The starting design is an 88-residue helical minibinder that rests its third and fourth helices against strands and loops of the target, a permease or possibly one domain of it.

Target sequence: MSTHDVGLNELTEVVVRSQDNQAVRVRFCDRFRPDEDCVHYAIEACALGLHARVDEVVAWIWDADLAPFLEELARDFRGWDGERVWQNNDHDLTLRAVFRSGGHVGLTWTLRPWPTAAGGWEGSVTTWLEAGEQMSALATDLRHFLHGNWSDRG

Starting design: PSEEIRLLKENIDEFEEMYRAFEPDLDPGIIAEIMEKAREIVKEAEDLDEFNDAMYIEFLKIFPSEKEAFREFKAFRVALVKFLRSLQ

The predicted pose of the binder on its target:
Amino acid sequence: MSTHDVGLNELTEVVVRSQDNQAVRVRFCDRFRPDEDCVHYAIEACALGLHARVDEVVAWIWDADLAPFLEELARDFRGWDGERVWQNNDHDLTLRAVFRSGGHVGLTWTLRPWPTAAGGWEGSVTTWLEAGEQMSALATDLRHFLHGNWSDRG
Amino acid sequence: PSEEIRLLKENIDEFEEMYRAFEPDLDPGIIAEIMEKAREIVKEAEDLDEFNDAMYIEFLKIFPSEKEAFREFKAFRVALVKFLRSLQ
Repeated sequence: MSTHDVGLNELTEVVVRSQDNQAVRVRFCDRFRPDEDCVHYAIEACALGLHARVDEVVAWIWDADLAPFLEELARDFRGWDGERVWQNNDHDLTLRAVFRSGGHVGLTWTLRPWPTAAGGWEGSVTTWLEAGEQMSALATDLRHFLHGNWSDRG
Repeated sequence: PSEEIRLLKENIDEFEEMYRAFEPDLDPGIIAEIMEKAREIVKEAEDLDEFNDAMYIEFLKIFPSEKEAFREFKAFRVALVKFLRSLQ
């Protein structure tokens, strides 16, 4: 049954809000799967004075995968030194993660639509989450968003 | 030139076939125009970044809006990545 099958709202977006300032957020949305090899989605980043969107970020099934990266961060709830970095194949989305004492993870999301084309731009926001529970929830939500069973919707 | 450019140059007719199948709803005449430019650009590009930058500029000329050009360019880029990966 069935609310999971009709849980299109859960499958269709993920919102990450900074715990210390709910106006700072990142939204994954407009997901579709043109074929079995990849997922396309849009990502929006918002903060005071910034509203940025990149359409058609591509997640390849055989490329650097965001979900395992977040799952590793969630498992390391006791922390790590320095910065952990993930980037998609086209480099239009980059995530940098730092751990701060007191059990907080800073995720800096950098959006960069085709950066070498004339007039390119780059923008970043940082969302702060609690290590452990909030990071685990995010990892679960993004695994579902990127890798959920979509055969009945597609 | 990079290995990716060499492969594309050597296999560009096959890429066109794949791209046409990837975009069945795109006007065949527009695909022909895109591929004419791709054949010109691949001769001069040193790597895929140069090729893609030059191609994006051509998409901006071909399509009536920047949003359409970007969307269609992303589809072209996806087809190209799939094609080059299939040769490996």

On binder helix 4, K74 and R77 pair with target D90, and K82 with target D35 and D37. Binder V78 and V81 cover target W60, while helix 3 meets the target loop carrying W114 and T116. All structures and binding effects here are computed, so experiments might tell a different story.

Problem: Binder F73 touches target W114, V78 touches target W60, and K82 lies on that same W60 while forming salt bridges with target D35 and D37. What do F73Y, V78I and K82Y do?

Solution: The variant ranks far lower, and its position on the target is uncertain. Losing the lysine's charge may be responsible, though the added bulk could also matter. The starting design remains the current lead.

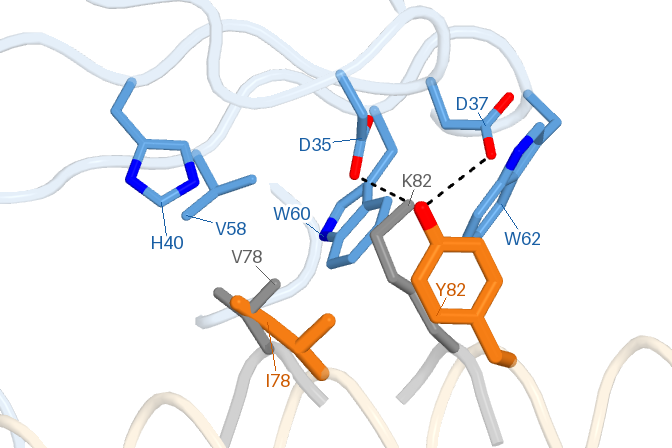
K82Y and V78I near target D35, D37 and W60, with old side chains gray, new ones orange and target residues blue. Throughout, dashed lines are the polar contacts of just the one model drawn; the text goes by what most predictions agree on, which may be fewer bonds.

Problem: Binder I57 grazes target A118, while V81 and R85 rest on target W60 and W62, respectively. How does the combination I57S, V81T and R85E fare?

Solution: It is a large predicted loss, with no reliable placement. Plausibly, a polar threonine and a shorter, acidic glutamate make poor covers for the target's tryptophans.

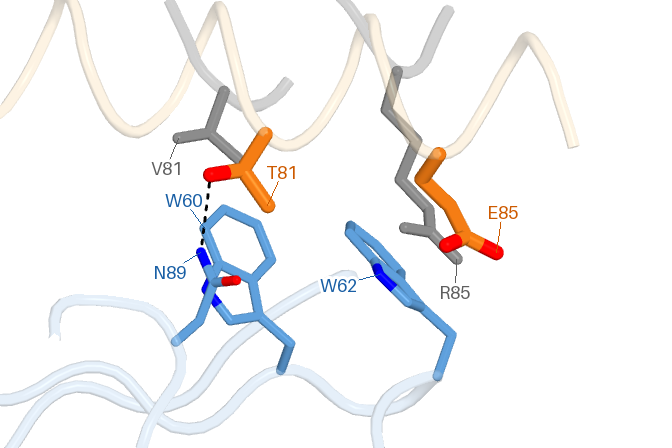
V81T and R85E beside target W60, W62 and N89.

Problem: Binder Y56 has no lasting contact, R71 pairs with target E56, and K82 with target D35 and D37. What follows from Y56H, R71K and K82Y?

Solution: The result is far inferior by the score, and its contacts cannot be trusted. K82Y, shared with the first trial, is a suspect, but neither trial isolates it.

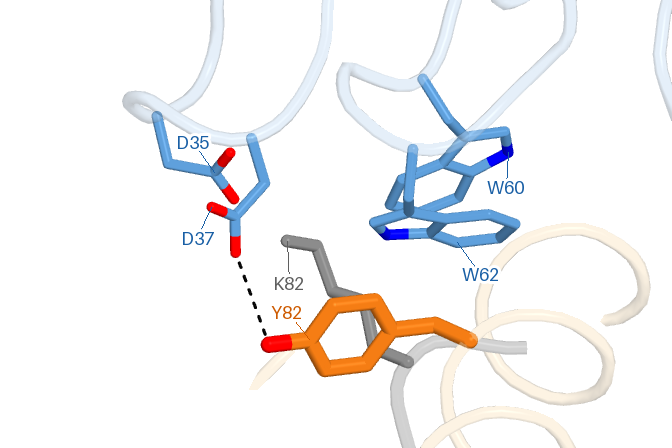
K82Y among target D35, D37, W60 and W62.

Problem: Binder D53 leans on target T116. Binder K74 hydrogen-bonds to the backbone of target E56 and forms salt bridges with target D90 and D92. What happens with D53K and K74Q?

Solution: The pair is predicted to be very harmful, leaving no dependable complex. Glutamine can donate hydrogen bonds but lacks the charge that probably suits the two aspartates.

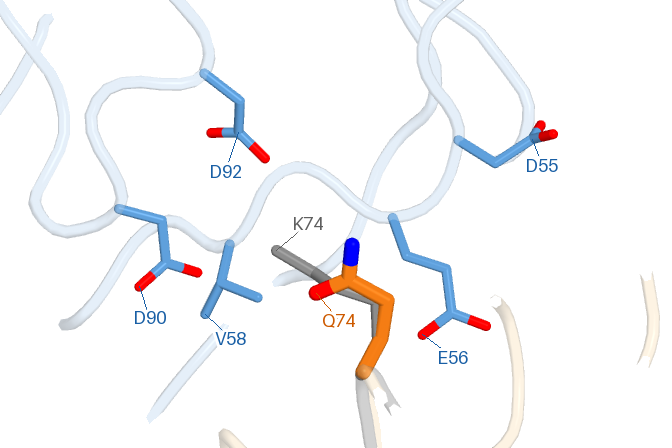
K74Q, overlaid on the current lead's pose, near target E56, D90 and D92.

Problem: Binder D53 touches target T116, and R71 makes a salt bridge with target E56. Where do D53L and R71N leave the design?

Solution: It ranks lower and has no clear docking position. Leucine removes a polar group and asparagine removes a charge, and either might be the cost.

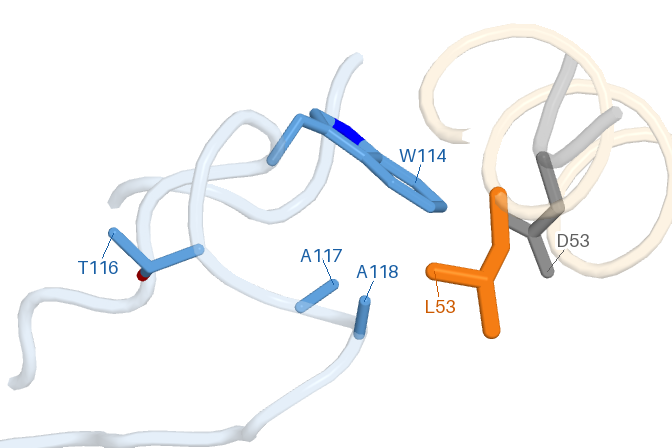
D53L beside target W114, T116 and A117.

Problem: This trial revisits binder D53, by target T116, and K74, by target D90 and D92. What is the effect of D53K with K74E?

Solution: A large predicted loss follows, without a trustworthy placement. Glutamate would bring negative charge to an already acidic patch, so repulsion is a likely contributor.

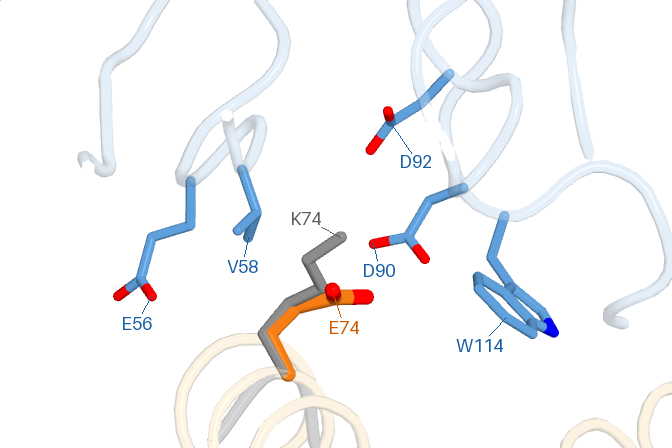
K74E, superimposed on the current lead's pose, with target E56, D90 and D92.

Problem: Binder K74 pairs with target D90 and D92, and K82 with target D35 and D37. How do K74H and K82D compare with the two lysines?

Solution: They are far inferior by the score, and the complex is unresolved. Histidine is mostly neutral and aspartate is negative, so both acidic patches probably lose a partner.

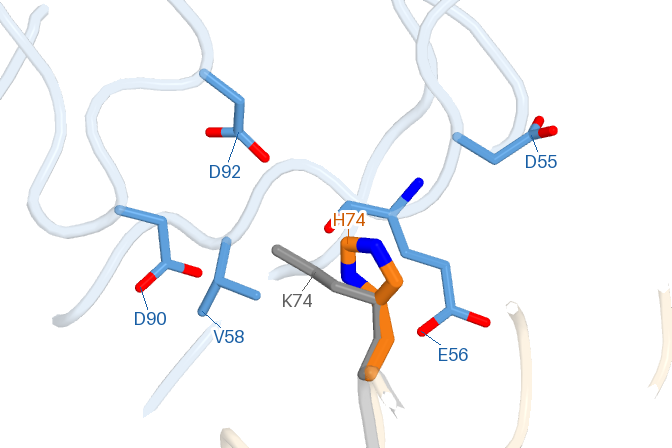
K74H, placed on the current lead's pose, facing target E56, D90 and D92.

Problem: On binder helix 3, N52 meets target W114 and D53 meets target T116. What comes of N52V and D53H?

Solution: Together they are predicted to be harmful. No reliable contacts are available to explain this, though branched valine may suit the helix poorly, or histidine may fit the target loop less well.

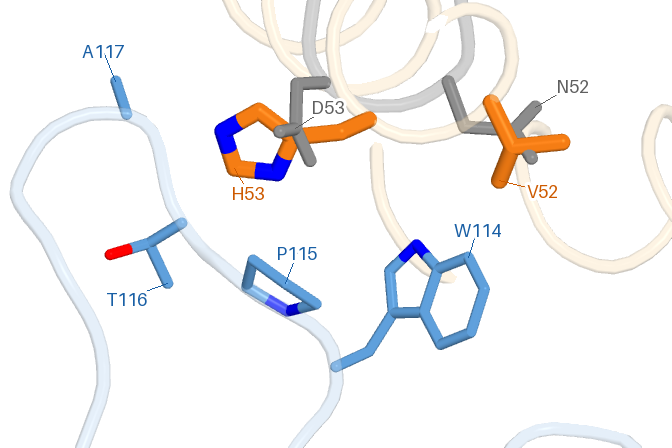
D53H and N52V against target W114, P115 and T116.

Problem: Binder D53 touches target T116, F73 touches target W114, and K74 reaches target E56, D90 and D92. How do D53E, F73I and K74T rank?

Solution: They rank far lower, with the binder's placement in doubt. Short, neutral threonine cannot replace the lysine's salt bridges, and losing an aromatic ring may add to the cost.

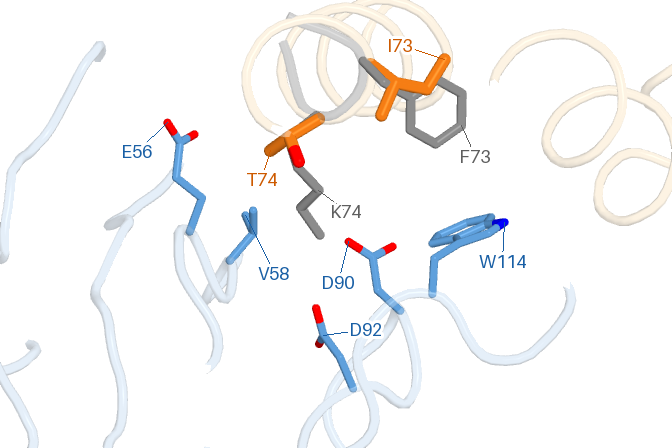
K74T and F73I, overlaid on the current lead's pose, near target D90, D92 and W114.

Problem: Binder K82 contacts target D35, D37 and W60, and R85 lies along target W62. What do K82H and R85L bring?

Solution: They bring a large predicted loss and no convincing arrangement. Both remove long, positive side chains, which probably suit a surface that mixes carboxylates with aromatic rings.

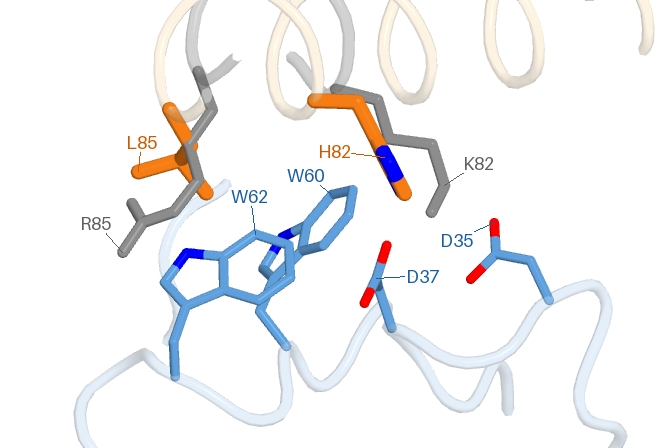
K82H and R85L with target D35, D37, W60 and W62.

Problem: Binder Y56 lacks a consistent partner, whereas R85 has target W62. What is predicted for Y56K with R85I?

Solution: The variant is inferior by the score, and its interface is uncertain. Arginine may lie against tryptophan better than isoleucine does, but removing the tyrosine could matter too.

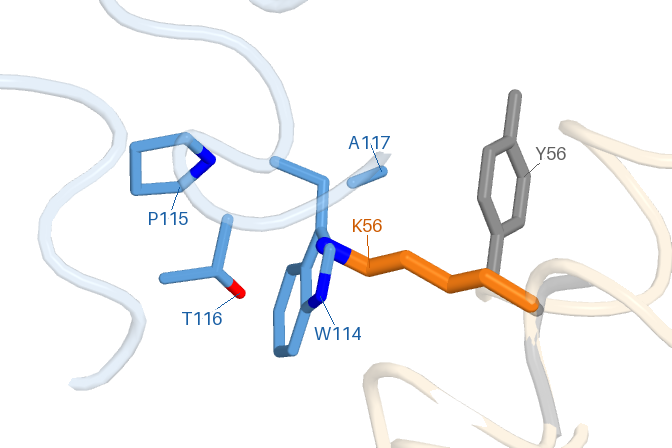
Y56K, superimposed on the current lead's pose, beside target W114, P115 and T116.

Problem: Binder N52 touches target W114, and K74 sits among target E56, D90 and D92. How does the design respond to N52D and K74F?

Solution: It ranks far lower and cannot be placed reliably. Phenylalanine offers neither charge nor a side-chain hydrogen bond, which likely leaves the acidic patch unsatisfied.

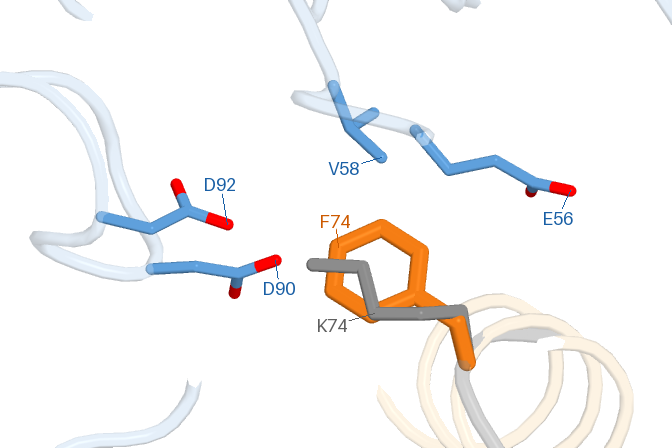
K74F, placed on the current lead's pose, among target E56, D90 and D92.

Problem: Binder N52 rests on target W114, and R71 pairs with target E56. What results from N52T and R71K?

Solution: The pair is predicted to be harmless, ranking about level, and the current lead stays. Binder T52 still touches target W114, while K71 holds no regular contact. The salt bridge to target E56 therefore seems dispensable, and R71K alone is unlikely to explain the third trial.

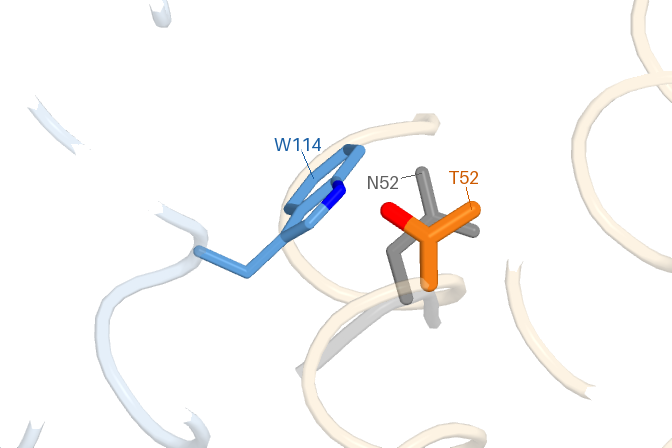
N52T next to target W114.

Problem: Binder K43, on helix 2, has no stable target contact, and N52 touches target W114. What do K43E and N52S do?

Solution: The variant ranks higher and becomes the current lead, carrying both mutations forward. Binder S52 keeps the contact with target W114, and E43 remains unengaged. Elsewhere, binder V78 gains packing against target C38, and K82 against target D35. A small polar serine may let the helices settle differently, but the charge reversal could also contribute.

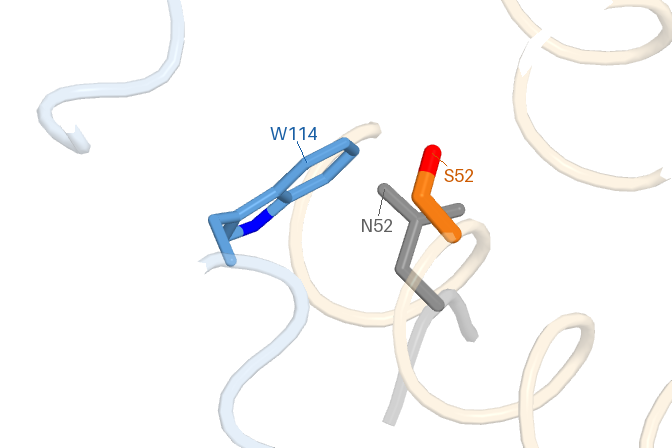
N52S next to target W114.

Problem: In the current lead, binder E14 has no regular partner, I57 touches target A117, and F70 lies on target D55 and E56. How do E14R, I57E and F70Y fare?

Solution: The rank is essentially unchanged, and none is kept. Binder Y70 hydrogen-bonds to the backbone of target D55 and touches that residue and target W114. However, binder E57 loses the loop contact, F73 leaves target P115, and the packing just gained by V78 and K82 disappears. Gains and losses may cancel.

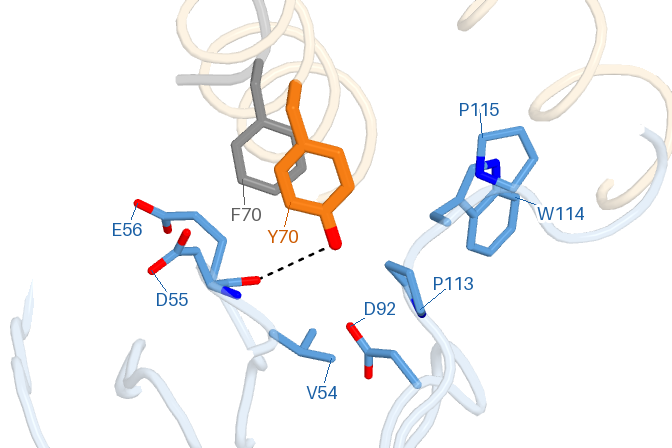
F70Y among target D55, E56, P113 and W114.

Problem: Binder K9 makes no lasting contact, F22 touches target D35, and F70 touches target D55 and E56. What happens with K9A, F22V and F70Y?

Solution: This is a predicted gain, and all three mutations enter the current lead. Binder Y70 now lies against target P113 and W114. Binder D53 gains a hydrogen bond to that tryptophan, Y56 settles against it, and R71 adds packing on target E56. Binder V22 loses target D35, and F73, V78 and K82 shed the same packing as in the previous trial. Closer enclosure of target W114 may outweigh these losses, although F70Y cannot be credited alone.

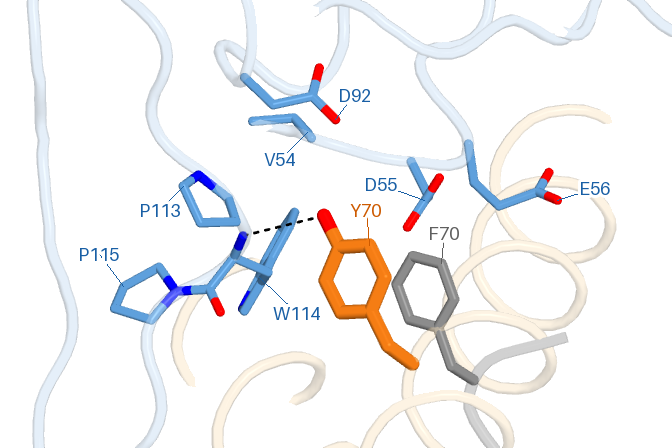
F70Y with target D55, E56, P113 and W114.

Problem: Binder E23, in a loop, has no persistent target contact, and I57 rests on target A117. Where do E23R and I57E rank?

Solution: They rank lower and are dropped. Binder R23 finds no partner, E57 only brushes target A117 and A118, and R71 loses its packing on target E56. Glutamate probably suits these nonpolar alanines less than isoleucine does, a cost that other mutations may have masked in the earlier I57E trial.

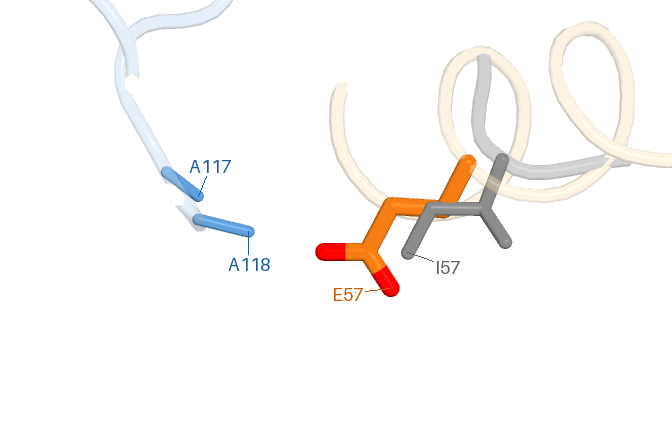
I57E beside target A117 and A118.

Problem: Binder D53 now hydrogen-bonds to target W114, K74 engages target E56, D90 and D92, and R85 lies on target W62. What follows from D53I, K74Y and R85F?

Solution: The set is predicted to be very harmful, gives no credible complex and is not kept. Isoleucine cannot make the side-chain hydrogen bond, nor tyrosine the salt bridges, and the added hydrophobic surface apparently does not compensate.

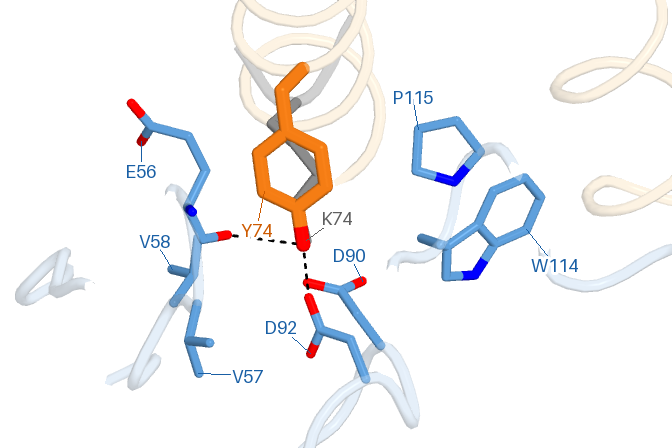
K74Y near target E56, D90, D92 and W114.

The best design overall carries K9A, F22V, K43E, N52S and F70Y. It ranks far higher than the start, and its interface is predicted with confidence.

Final design: PSEEIRLLAENIDEFEEMYRAVEPDLDPGIIAEIMEKAREIVEEAEDLDEFSDAMYIEFLKIFPSEKEAYREFKAFRVALVKFLRSLQ

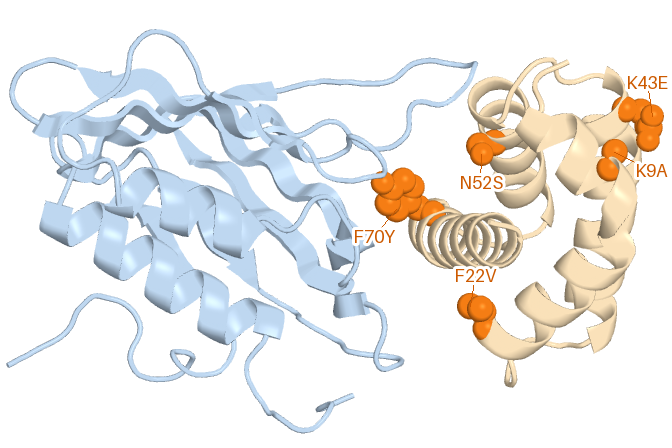
The final complex, with the target pale blue, the binder pale orange and the side chains that differ from the start as orange spheres.

Against this target, the predictions favor long, positive side chains facing the acidic loops: binder K74 at target D90 and D92, and binder K82 at target D35 and D37. Every variant replacing either lysine ranks far lower, though always alongside other mutations. Binder R77 also pairs with target D90 but is untested, while the salt bridge from binder R71 appears optional.

The predictions also favor covering the target's tryptophans. Binder V78 and V81 supply compact nonpolar contact with target W60, and binder R85 lies along target W62. Around target W114, the preferred binder combines aromatic Y56, Y70 and F73 with a small polar S52 and a hydrogen-bonding D53. Nonpolar binder I57 and L60 meet target A117 and T116, respectively. The changes to avoid, by these predictions, are neutral or acidic replacements for binder K74 and K82, substitutions at binder D53 or R85, and probably a negative charge at binder position 57.